# Side-chain substitutions in a nanobody against an *Azoarcus taiwanensis* ligase

The target was a ligase from *Azoarcus taiwanensis*.

Target sequence: MHDRLHSEGKRNEIEVVLRESGGGAVLVGPWMLSLSLALPRDHAWSVQGSLHSYRQLGRLFAETLRAGGVGAHALCPEKMNDAQIALRDRGLPPLAWACFGDLSPWEVVNAEGRKLVGLAQRRRSTGTLLVAGLLVERPPWSMLCALLDHPDRLADILRQRTTDCARELRNTPTPLSVWVQMLHAALTDALTRNPCVASTEA

Starting nanobody, numbered sequentially along the chain: QVQLQESGGGLVQAGGSLRLSCAGSGRLSDYLAIAWFRQAPGKEREFVSSIFPAGSLTVYRDSVKGRFTIARDNAANAVYLQMNSLKPEDTAVYYCAAIQRNSDYMYWGQGTQVTVSS

Modelled complex:
């Protein structure tokens, strides 16, 4: 995240935080479920590189969303160009300044390519930090645009490039606490099945 | 690959009950979750309920919560949907689905008809 907001009062009761994982700007609030996962460097999800880490986390979110009735998939790298072209053909260009304004490999989308889950990571010698944000409700896209001094019409682009669990479920959204329980169950299962890779002294 | 077969559908009066069963050709507990979906004529398929075999977590769409109960029977290798206080709005074909780990694929049964008359 590029911090263009300096200390002197661009804040209107909104705290600005520079993320170590980087990426575009995002508003955090009750519309988003955030997950941070700290993995030791020898964990099976960590040792095979950053793209593998994204695949594991993205697929976990997509399958959990499907178990809760949201049609979602993790966007594989081979389909990225087609997905971007389809959005651009609908008049929805990527907005690189916004975290949810673009697509990256293994991020989670619906059948129309609208983003549900954003992913980020930070790798260090001690381990890997994986971060995910799931849109459970519609974010205040106009507020994000206003805070970053972008035209309000870009909020409509963000709205159309994204979706959320409440919209996908149509009638009554699943409470956030239930999504947390489902993700906890899926994550516990996955980590039990994928322990740390034993170091070798061969 | 699992083959899924639903049973237990039928015609019932409003306020009545039905119990749906989902049987699998392979062990259902090997999947991340088993779910029920339904599709009314002219509408899109919608989520009803799911169960996560590890830890026995159950999830319900809000409109069926308190009326429907999802449960598994590992010995019978089956998942059940007990549907009580049925309403005409519950009329649909009900489908069982298995959510596979580490895959975009879901396995679907053929469906069983539920008709609730007033």
């Amino acid at each position: 995240m590029h911090d263009r907001l300096h200390s002197e009062g661009k804040r209107n009761e909104i705290e600005v935080v520079l993320r170590e994982s980087g990426g575009g700007a995002v508003l955090v609030g009750p519309w988003m479920l955030s997950l941070s996962l700290a993995l030791p460097r020898d964990h099976a999800w960590s040792v095979q590189g950053s793209l593998h880490s994204y695949r594991q986390l993205g697929r976990l979110f997509a399958e959990t969303l499907r178990a809760g009735g949201v049609g979602a998939h993790a966007l594989c790298p081979e389909k990225m160009n087609d997905a971007q072209i389809a959005l651009r053909d609908r008049g929805l260009p990527p907005l690189a300044w916004a975290c949810f304004g673009d697509l990256s490999p293994w991020e989670v989308v619906n059948a129309e390519g609208r983003k549900l889950v954003g992913l980020a990571q930070r790798r260090r010698s001690t381990g890997t930090l994986l971060v995910a944000g799931l849109l459970v409700e519609r974010p205040p896209w106009s507020m994000l645009c206003a805070l970053l001094d972008h035209p309000d019409r870009l909020a409509d682009i963000l709205r159309q490039r994204t979706t959320d669990c409440a919209r996908e479920l149509r009638n009554t959204p699943t409470p956030l606490s239930v999504w947390v329980q489902m993700l906890h169950a899926a994550l516990t299962d996955a980590l039990t099945r994928n322990p740390c890779v034993a170091s070798t002294e061969a | 690959q699992v083959q899924l077969q639903e049973s237990g559908g039928g015609l019932v009066q409003a306020g009545g009950s039905l119990r749906l069963s989902c049987a699998g050709s392979g062990r259902l507990s090997d999947y991340l979750a088993i779910a029920w979906f339904r599709q009314a004529p002219g509408k899109e398929r919608e989520f009803v309920s799911s169960i996560f075999p590890a830890g026995s977590l159950t999830v319900y769409r809000d409109s069926v919560k308190g009326r429907f109960t999802i449960a598994r029977d590992n010995a019978a290798n089956a998942v059940y949907l007990q549907m009580n206080s049925l309403k005409p709005e519950d009329t649909a074909v009900y489908y069982c689905a298995a959510i596979q780990r580490n895959s975009d694929y879901m396995y679907w049964g053929q469906g069983t008809q539920v008709t609730v008359s007033s």

All structures and binding effects here were computed rather than measured, and may be mistaken.

## 1. S103G

The first substitution, S103G, removed the side chain of Ser103 in the nanobody's CDR3 loop, a residue whose backbone hydrogen-bonded to target Arg66. Predicted affinity decreased, and the starting design remained the reference.

Gly103 kept the backbone bond, and binder Asp104 gained a salt bridge with target Arg59, so the contacts did not explain the loss. Glycine may have made the loop more flexible and costlier to order on binding.

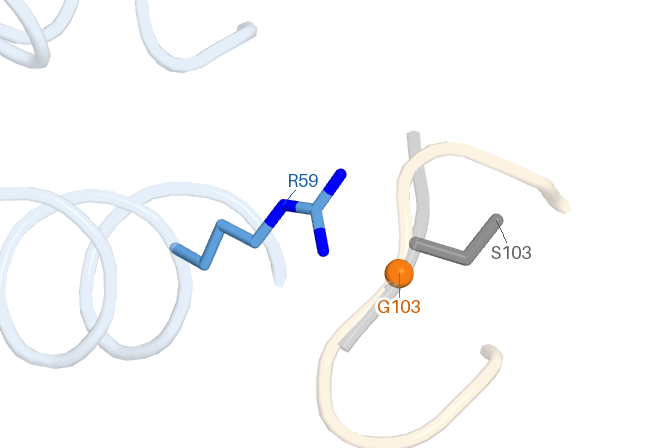
S103G near target Arg59, with the old side chain in gray, the new residue in orange and the target in blue. Dashes in these pictures mark polar contacts in a single prediction; a bond that most other predictions lack is treated as absent in the text.

## 2. A54S

In CDR2, A54S added a hydroxyl to Ala54, which only grazed target Asp189. Predicted affinity increased, and this variant became the reference.

Ser54 made no persistent target contact in this model, and binder Phe37 lost its contact with target Gly69. Neither change accounted for the gain, although a small polar group might suit the surroundings of an aspartate better than a methyl group does.

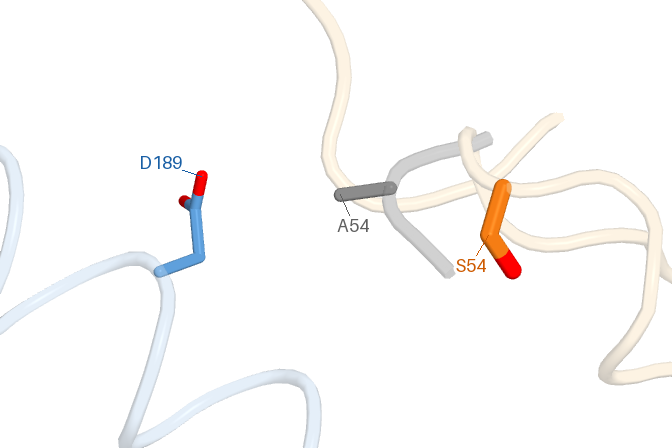
A54S beside target Asp189.

## 3. I99L

Ile99 of CDR3 rested against target Glu63 and Ala67, and I99L exchanged it for its isomer. The result was a large decrease in predicted affinity.

The nanobody could no longer be placed reliably on the target. Leucine is similarly hydrophobic but branches one carbon farther from the backbone, which suggested that the exact shape of this side chain mattered against the target helix.

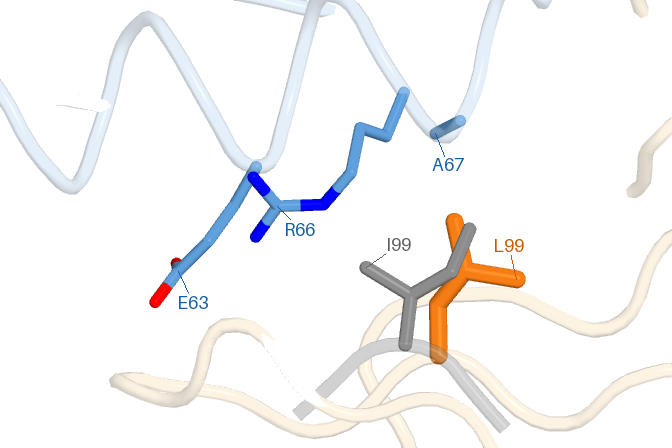
I99L with target Glu63, Arg66 and Ala67.

## 4. L32E and F52L

This variant combined L32E in CDR1 with F52L in CDR2. Leu32 had touched target Glu63 and Ala186, while Phe52 covered target Ala67, Met182 and Ala185. Predicted affinity decreased sharply.

No dependable binding arrangement emerged. A glutamate near target Glu63 could have caused repulsion, and leucine may have underfilled the space left by the ring, but the two effects could not be separated.

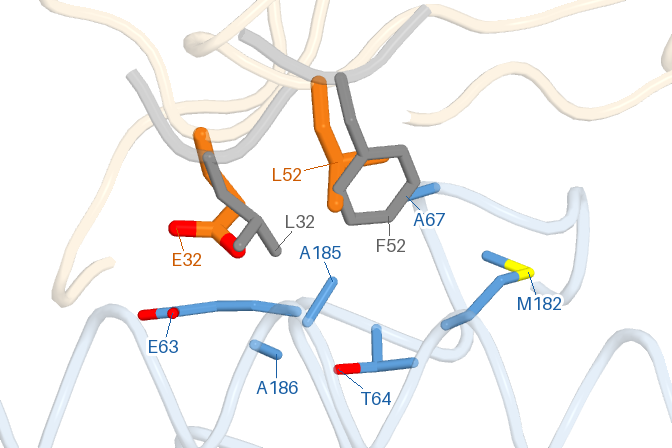
L32E and F52L among target Glu63, Thr64, Ala67, Met182, Ala185 and Ala186.

## 5. F52M and I99V

F52M replaced the ring lying on target Ala67, Met182 and Ala185, and I99V shortened the side chain next to target Glu63 and Ala67. Together they greatly decreased predicted affinity.

Met52 retained only target Met182, whereas Val99 touched target Glu63, Arg66 and Ala67. Binder Phe37 and Arg61 picked up contacts with target Gly69 and Thr172, respectively. Poorer coverage of the nonpolar patch was a plausible cause, though the smaller valine may also have contributed.

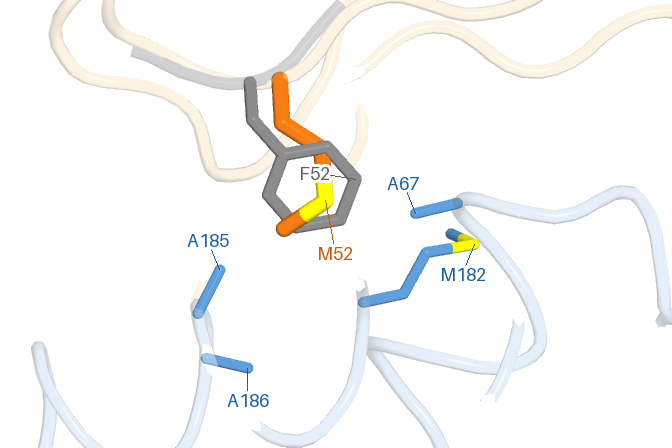
F52M facing target Ala67, Met182, Ala185 and Ala186.

## 6. L32P and I99P

L32P and I99P introduced prolines at two binder positions that both contacted target Glu63. Leu32 had also reached target Ala186, and Ile99 target Ala67. A steep decrease in predicted affinity followed.

The modelled complex was too uncertain for contacts to be assigned. Proline restricts the backbone and lacks an amide hydrogen, so either substitution could have distorted its loop as well as removing a packing surface.

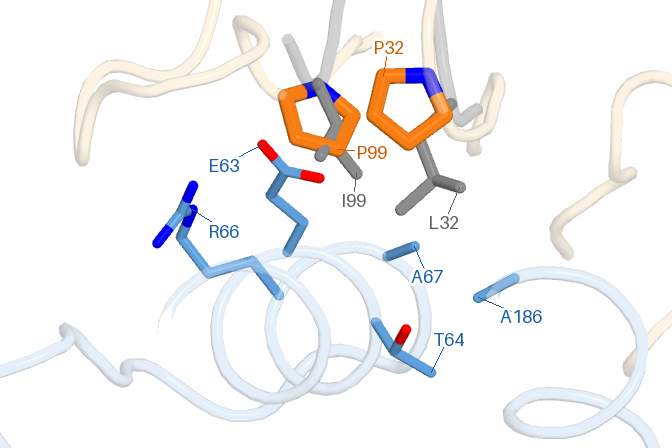
I99P and L32P with target Glu63, Thr64, Arg66, Ala67 and Ala186.

## 7. D104S

Asp104 of CDR3 lay against target His73, and D104S made it smaller and neutral. Predicted affinity decreased markedly.

Ser104 only brushed target Arg66, while binder Phe37 regained its contact with target Gly69. Serine was perhaps too short to reach the strand bearing His73, or less able to support the loop's shape. This variant could not distinguish the loss of size from the loss of charge.

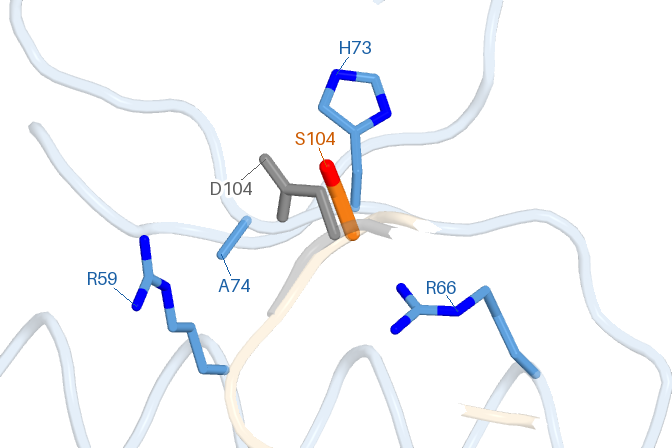
D104S amid target Arg59, Arg66, His73 and Ala74.

## 8. P53W and Y105K

P53W in CDR2 and Y105K in CDR3 changed two residues that had no lasting contact with the target. The pair increased predicted affinity and joined A54S in the new reference.

Trp53 likewise formed no stable contact, Lys105 skimmed target Arg66, and binder Phe37 again met target Gly69. The benefit may have been indirect, through loop conformation, and could not be assigned to either substitution alone.

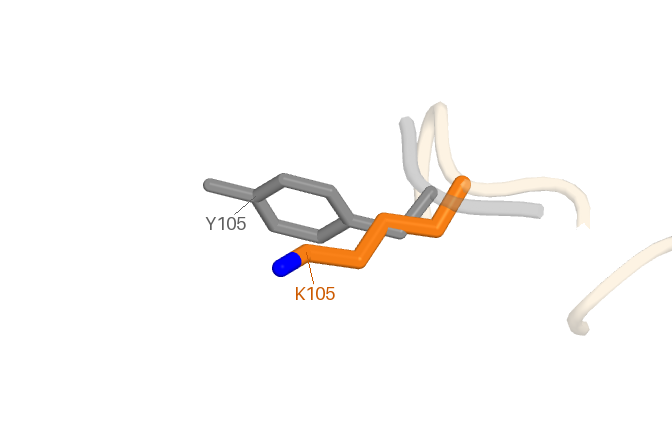
Y105K, with no target residue near enough to be drawn.

## 9. W53S and Q100E

W53S removed the new tryptophan, which had no consistent target partner, and Q100E put a charge on a CDR3 residue in marginal contact with target Glu63 and Arg66. Relative to the reference, predicted affinity decreased.

Ser53 found no partner either, and Glu100 kept only a faint contact with target Glu63. Repulsion between these two acids, or loss of a structural contribution from tryptophan, might have been responsible.

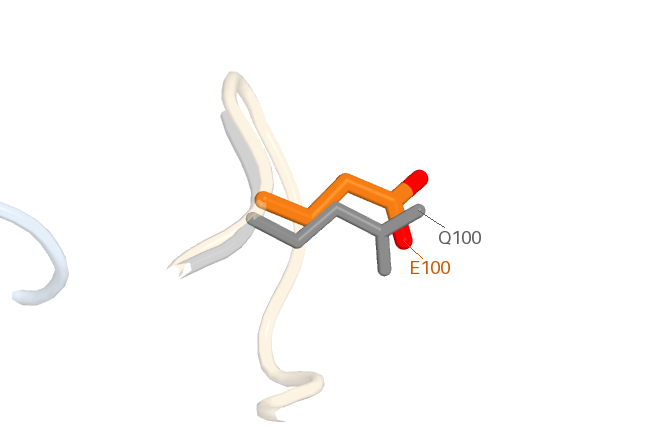
Q100E, with no target residue within drawing distance.

## 10. I99N and D104E

I99N made polar the side chain lying against target Glu63, Arg66 and Ala67. D104E lengthened Asp104, which in this reference only grazed target Arg66 and His73. Predicted affinity showed a large decrease.

Asn99 hydrogen-bonded to the backbone of target Glu63 and still touched Arg66 and Ala67, while Glu104 leaned on target His73. The new bond may not have repaid the cost of stripping water from an amide, although the role of Glu104 was unresolved.

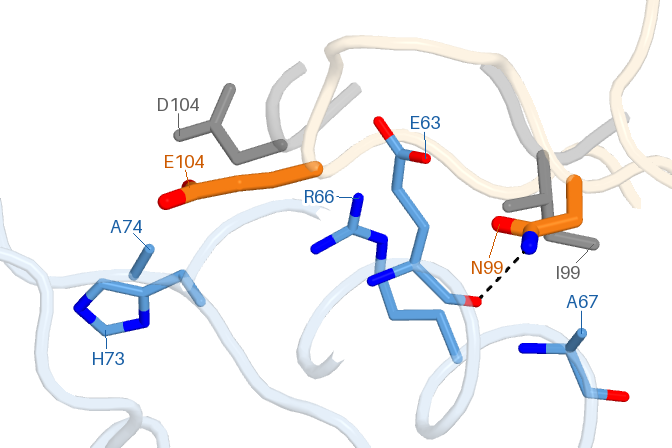
I99N and D104E with target Glu63, Arg66, Ala67, His73 and Ala74.

## 11. R101Y and D104Q

Arg101 of CDR3 formed a salt bridge with target Asp189 while lying against the like-charged target Arg193. R101Y replaced it, and D104Q changed the aspartate at the fringe of target Arg66 and His73. This combination decreased predicted affinity.

Tyr101 touched both former partners and hydrogen-bonded to Asp189. Gln104 contacted target His73 and Ala74, bonding to the latter's backbone. One reading was that these hydrogen bonds, even with the repulsion relieved, were worth less than the salt bridge.

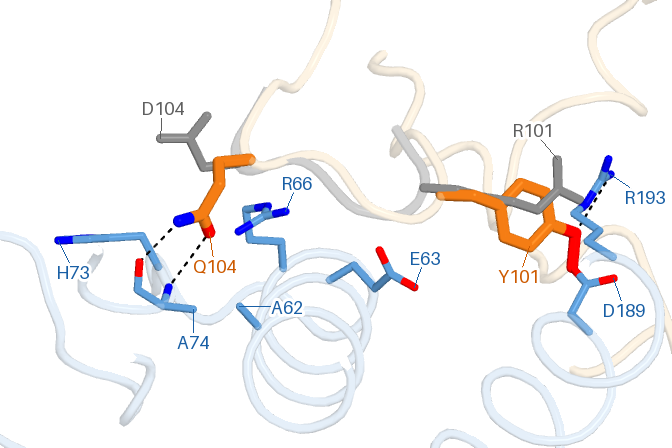
R101Y and D104Q with target Ala62, Glu63, Arg66, His73, Ala74, Asp189 and Arg193.

## 12. N102A

N102A trimmed Asn102, a CDR3 residue whose backbone hydrogen-bonded to target Arg59 and Glu63. There was a decrease in predicted affinity.

Ala102 preserved these bonds, leaving no explanation in the contacts. The asparagine side chain may have helped hold the loop in its binding conformation.

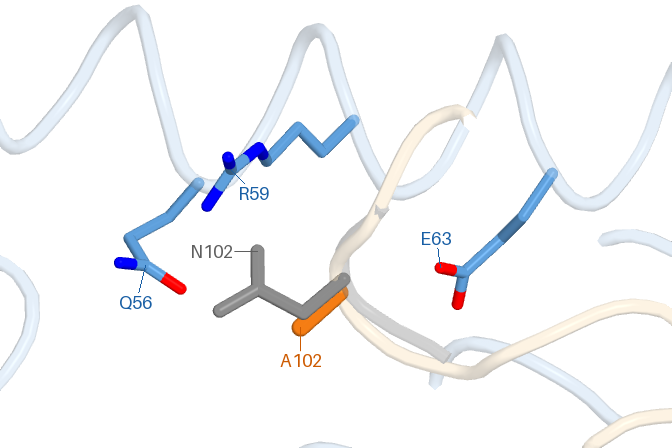
N102A near target Gln56, Arg59 and Glu63.

## 13. I99T and R101W

I99T altered the residue seated on target Glu63, Arg66 and Ala67, and R101W the one beside target Asp189 and Arg193. Predicted affinity decreased by a wide margin.

Thr99 kept only target Ala67. Trp101 lay instead against target Trp45, Leu60, Glu63 and Ala190, with its backbone bonded to Glu63, and binder Asn102 gained a hydrogen bond to target Arg59. These additions apparently failed to offset the thinner packing at position 99, the missing salt bridge, or both.

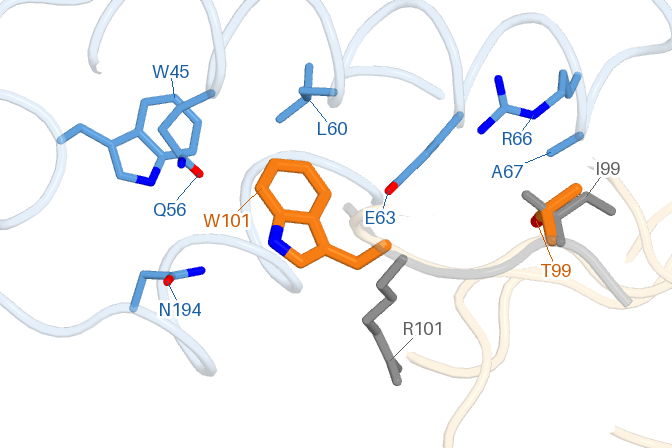
R101W and I99T with target Trp45, Gln56, Leu60, Glu63, Arg66, Ala67 and Asn194.

## 14. F52Y and R101F

F52Y added a hydroxyl to the ring covering target Ala67, Met182 and Ala185, while R101F replaced the arginine paired with target Asp189. The variant's predicted affinity decreased greatly.

Tyr52 touched only target Ala185. Phe101 stayed against target Asp189 and Arg193 but could form no salt bridge. The hydroxyl may have displaced the ring from its nonpolar site, and the lost charge pair may have added to the cost.

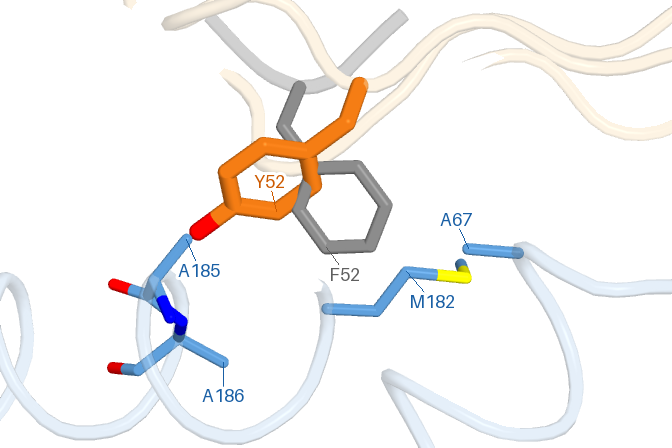
F52Y opposite target Ala67, Met182, Ala185 and Ala186.

## 15. Q100E and D104N

Q100E and D104N moved a negative charge along CDR3. Gln100 had lightly touched target Glu63 and Arg66, and Asp104 had been equally peripheral to target Arg66 and His73. Predicted affinity was essentially unchanged, and the reference was retained.

Glu100 kept both faint contacts, while Asn104 settled against target His73 and hydrogen-bonded to the backbone of target Ala74. Both substitutions may have been neutral, or their effects may have cancelled. A charge at position 104 thus seemed dispensable in this setting.

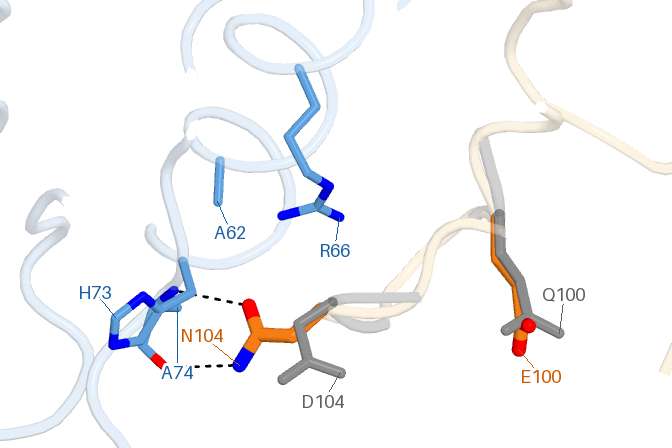
D104N and Q100E with target Ala62, Arg66, His73 and Ala74.

## The resulting design

Variant 8, carrying P53W, A54S and Y105K, was the best overall. Its predicted affinity was far higher than that of the starting design, and its interface was modelled with confidence.

Final sequence: QVQLQESGGGLVQAGGSLRLSCAGSGRLSDYLAIAWFRQAPGKEREFVSSIFWSGSLTVYRDSVKGRFTIARDNAANAVYLQMNSLKPEDTAVYYCAAIQRNSDKMYWGQGTQVTVSS

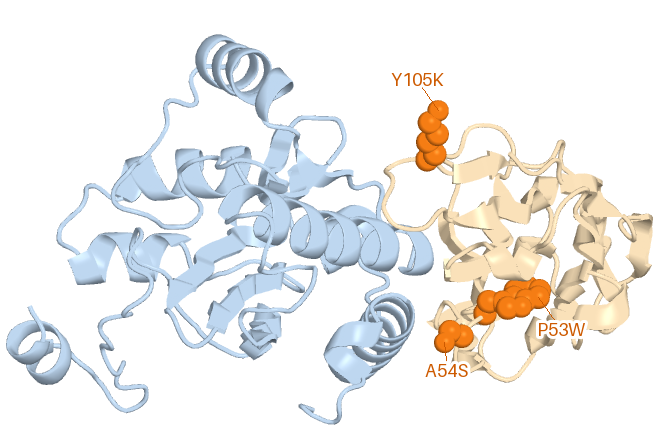
The final complex, with the target in pale blue, the binder in pale orange and the side chains that differ from the start as orange spheres.

## What the predictions favored

The predictions favored closely fitted nonpolar side chains against the target helices bearing Ala67 and Met182. Binder Leu32, Phe52 and Ile99 supplied this packing, with Leu57 and Val59 extending it around target Met182. The evidence was clearest for isoleucine at 99, where even leucine was costly. Leucine at 32 and phenylalanine at 52 also appeared preferable, though each was replaced only alongside another substitution.

Among the polar contacts, the favored design kept binder Arg101 paired with target Asp189. It also kept Asn102 and Ser103, whose side chains seemed to matter although their bonds came from the backbone. Position 104 accepted aspartate, or asparagine together with Q100E. Binder Phe37 and Phe47 near target Gly69, Glu44 paired with target Arg170, Ser50 bonded to target Ala67 and Met106 against target Arg66 completed the interface but were never varied.

The predicted gains arose at the margins, from Ser54, which rested against target Asp189 in the final model, and from Trp53 and Lys105 as a pair. The predictions therefore favored adjusting the periphery while avoiding polar groups, prolines or altered shapes in the nonpolar core, and avoiding smaller side chains at binder positions 102 to 104.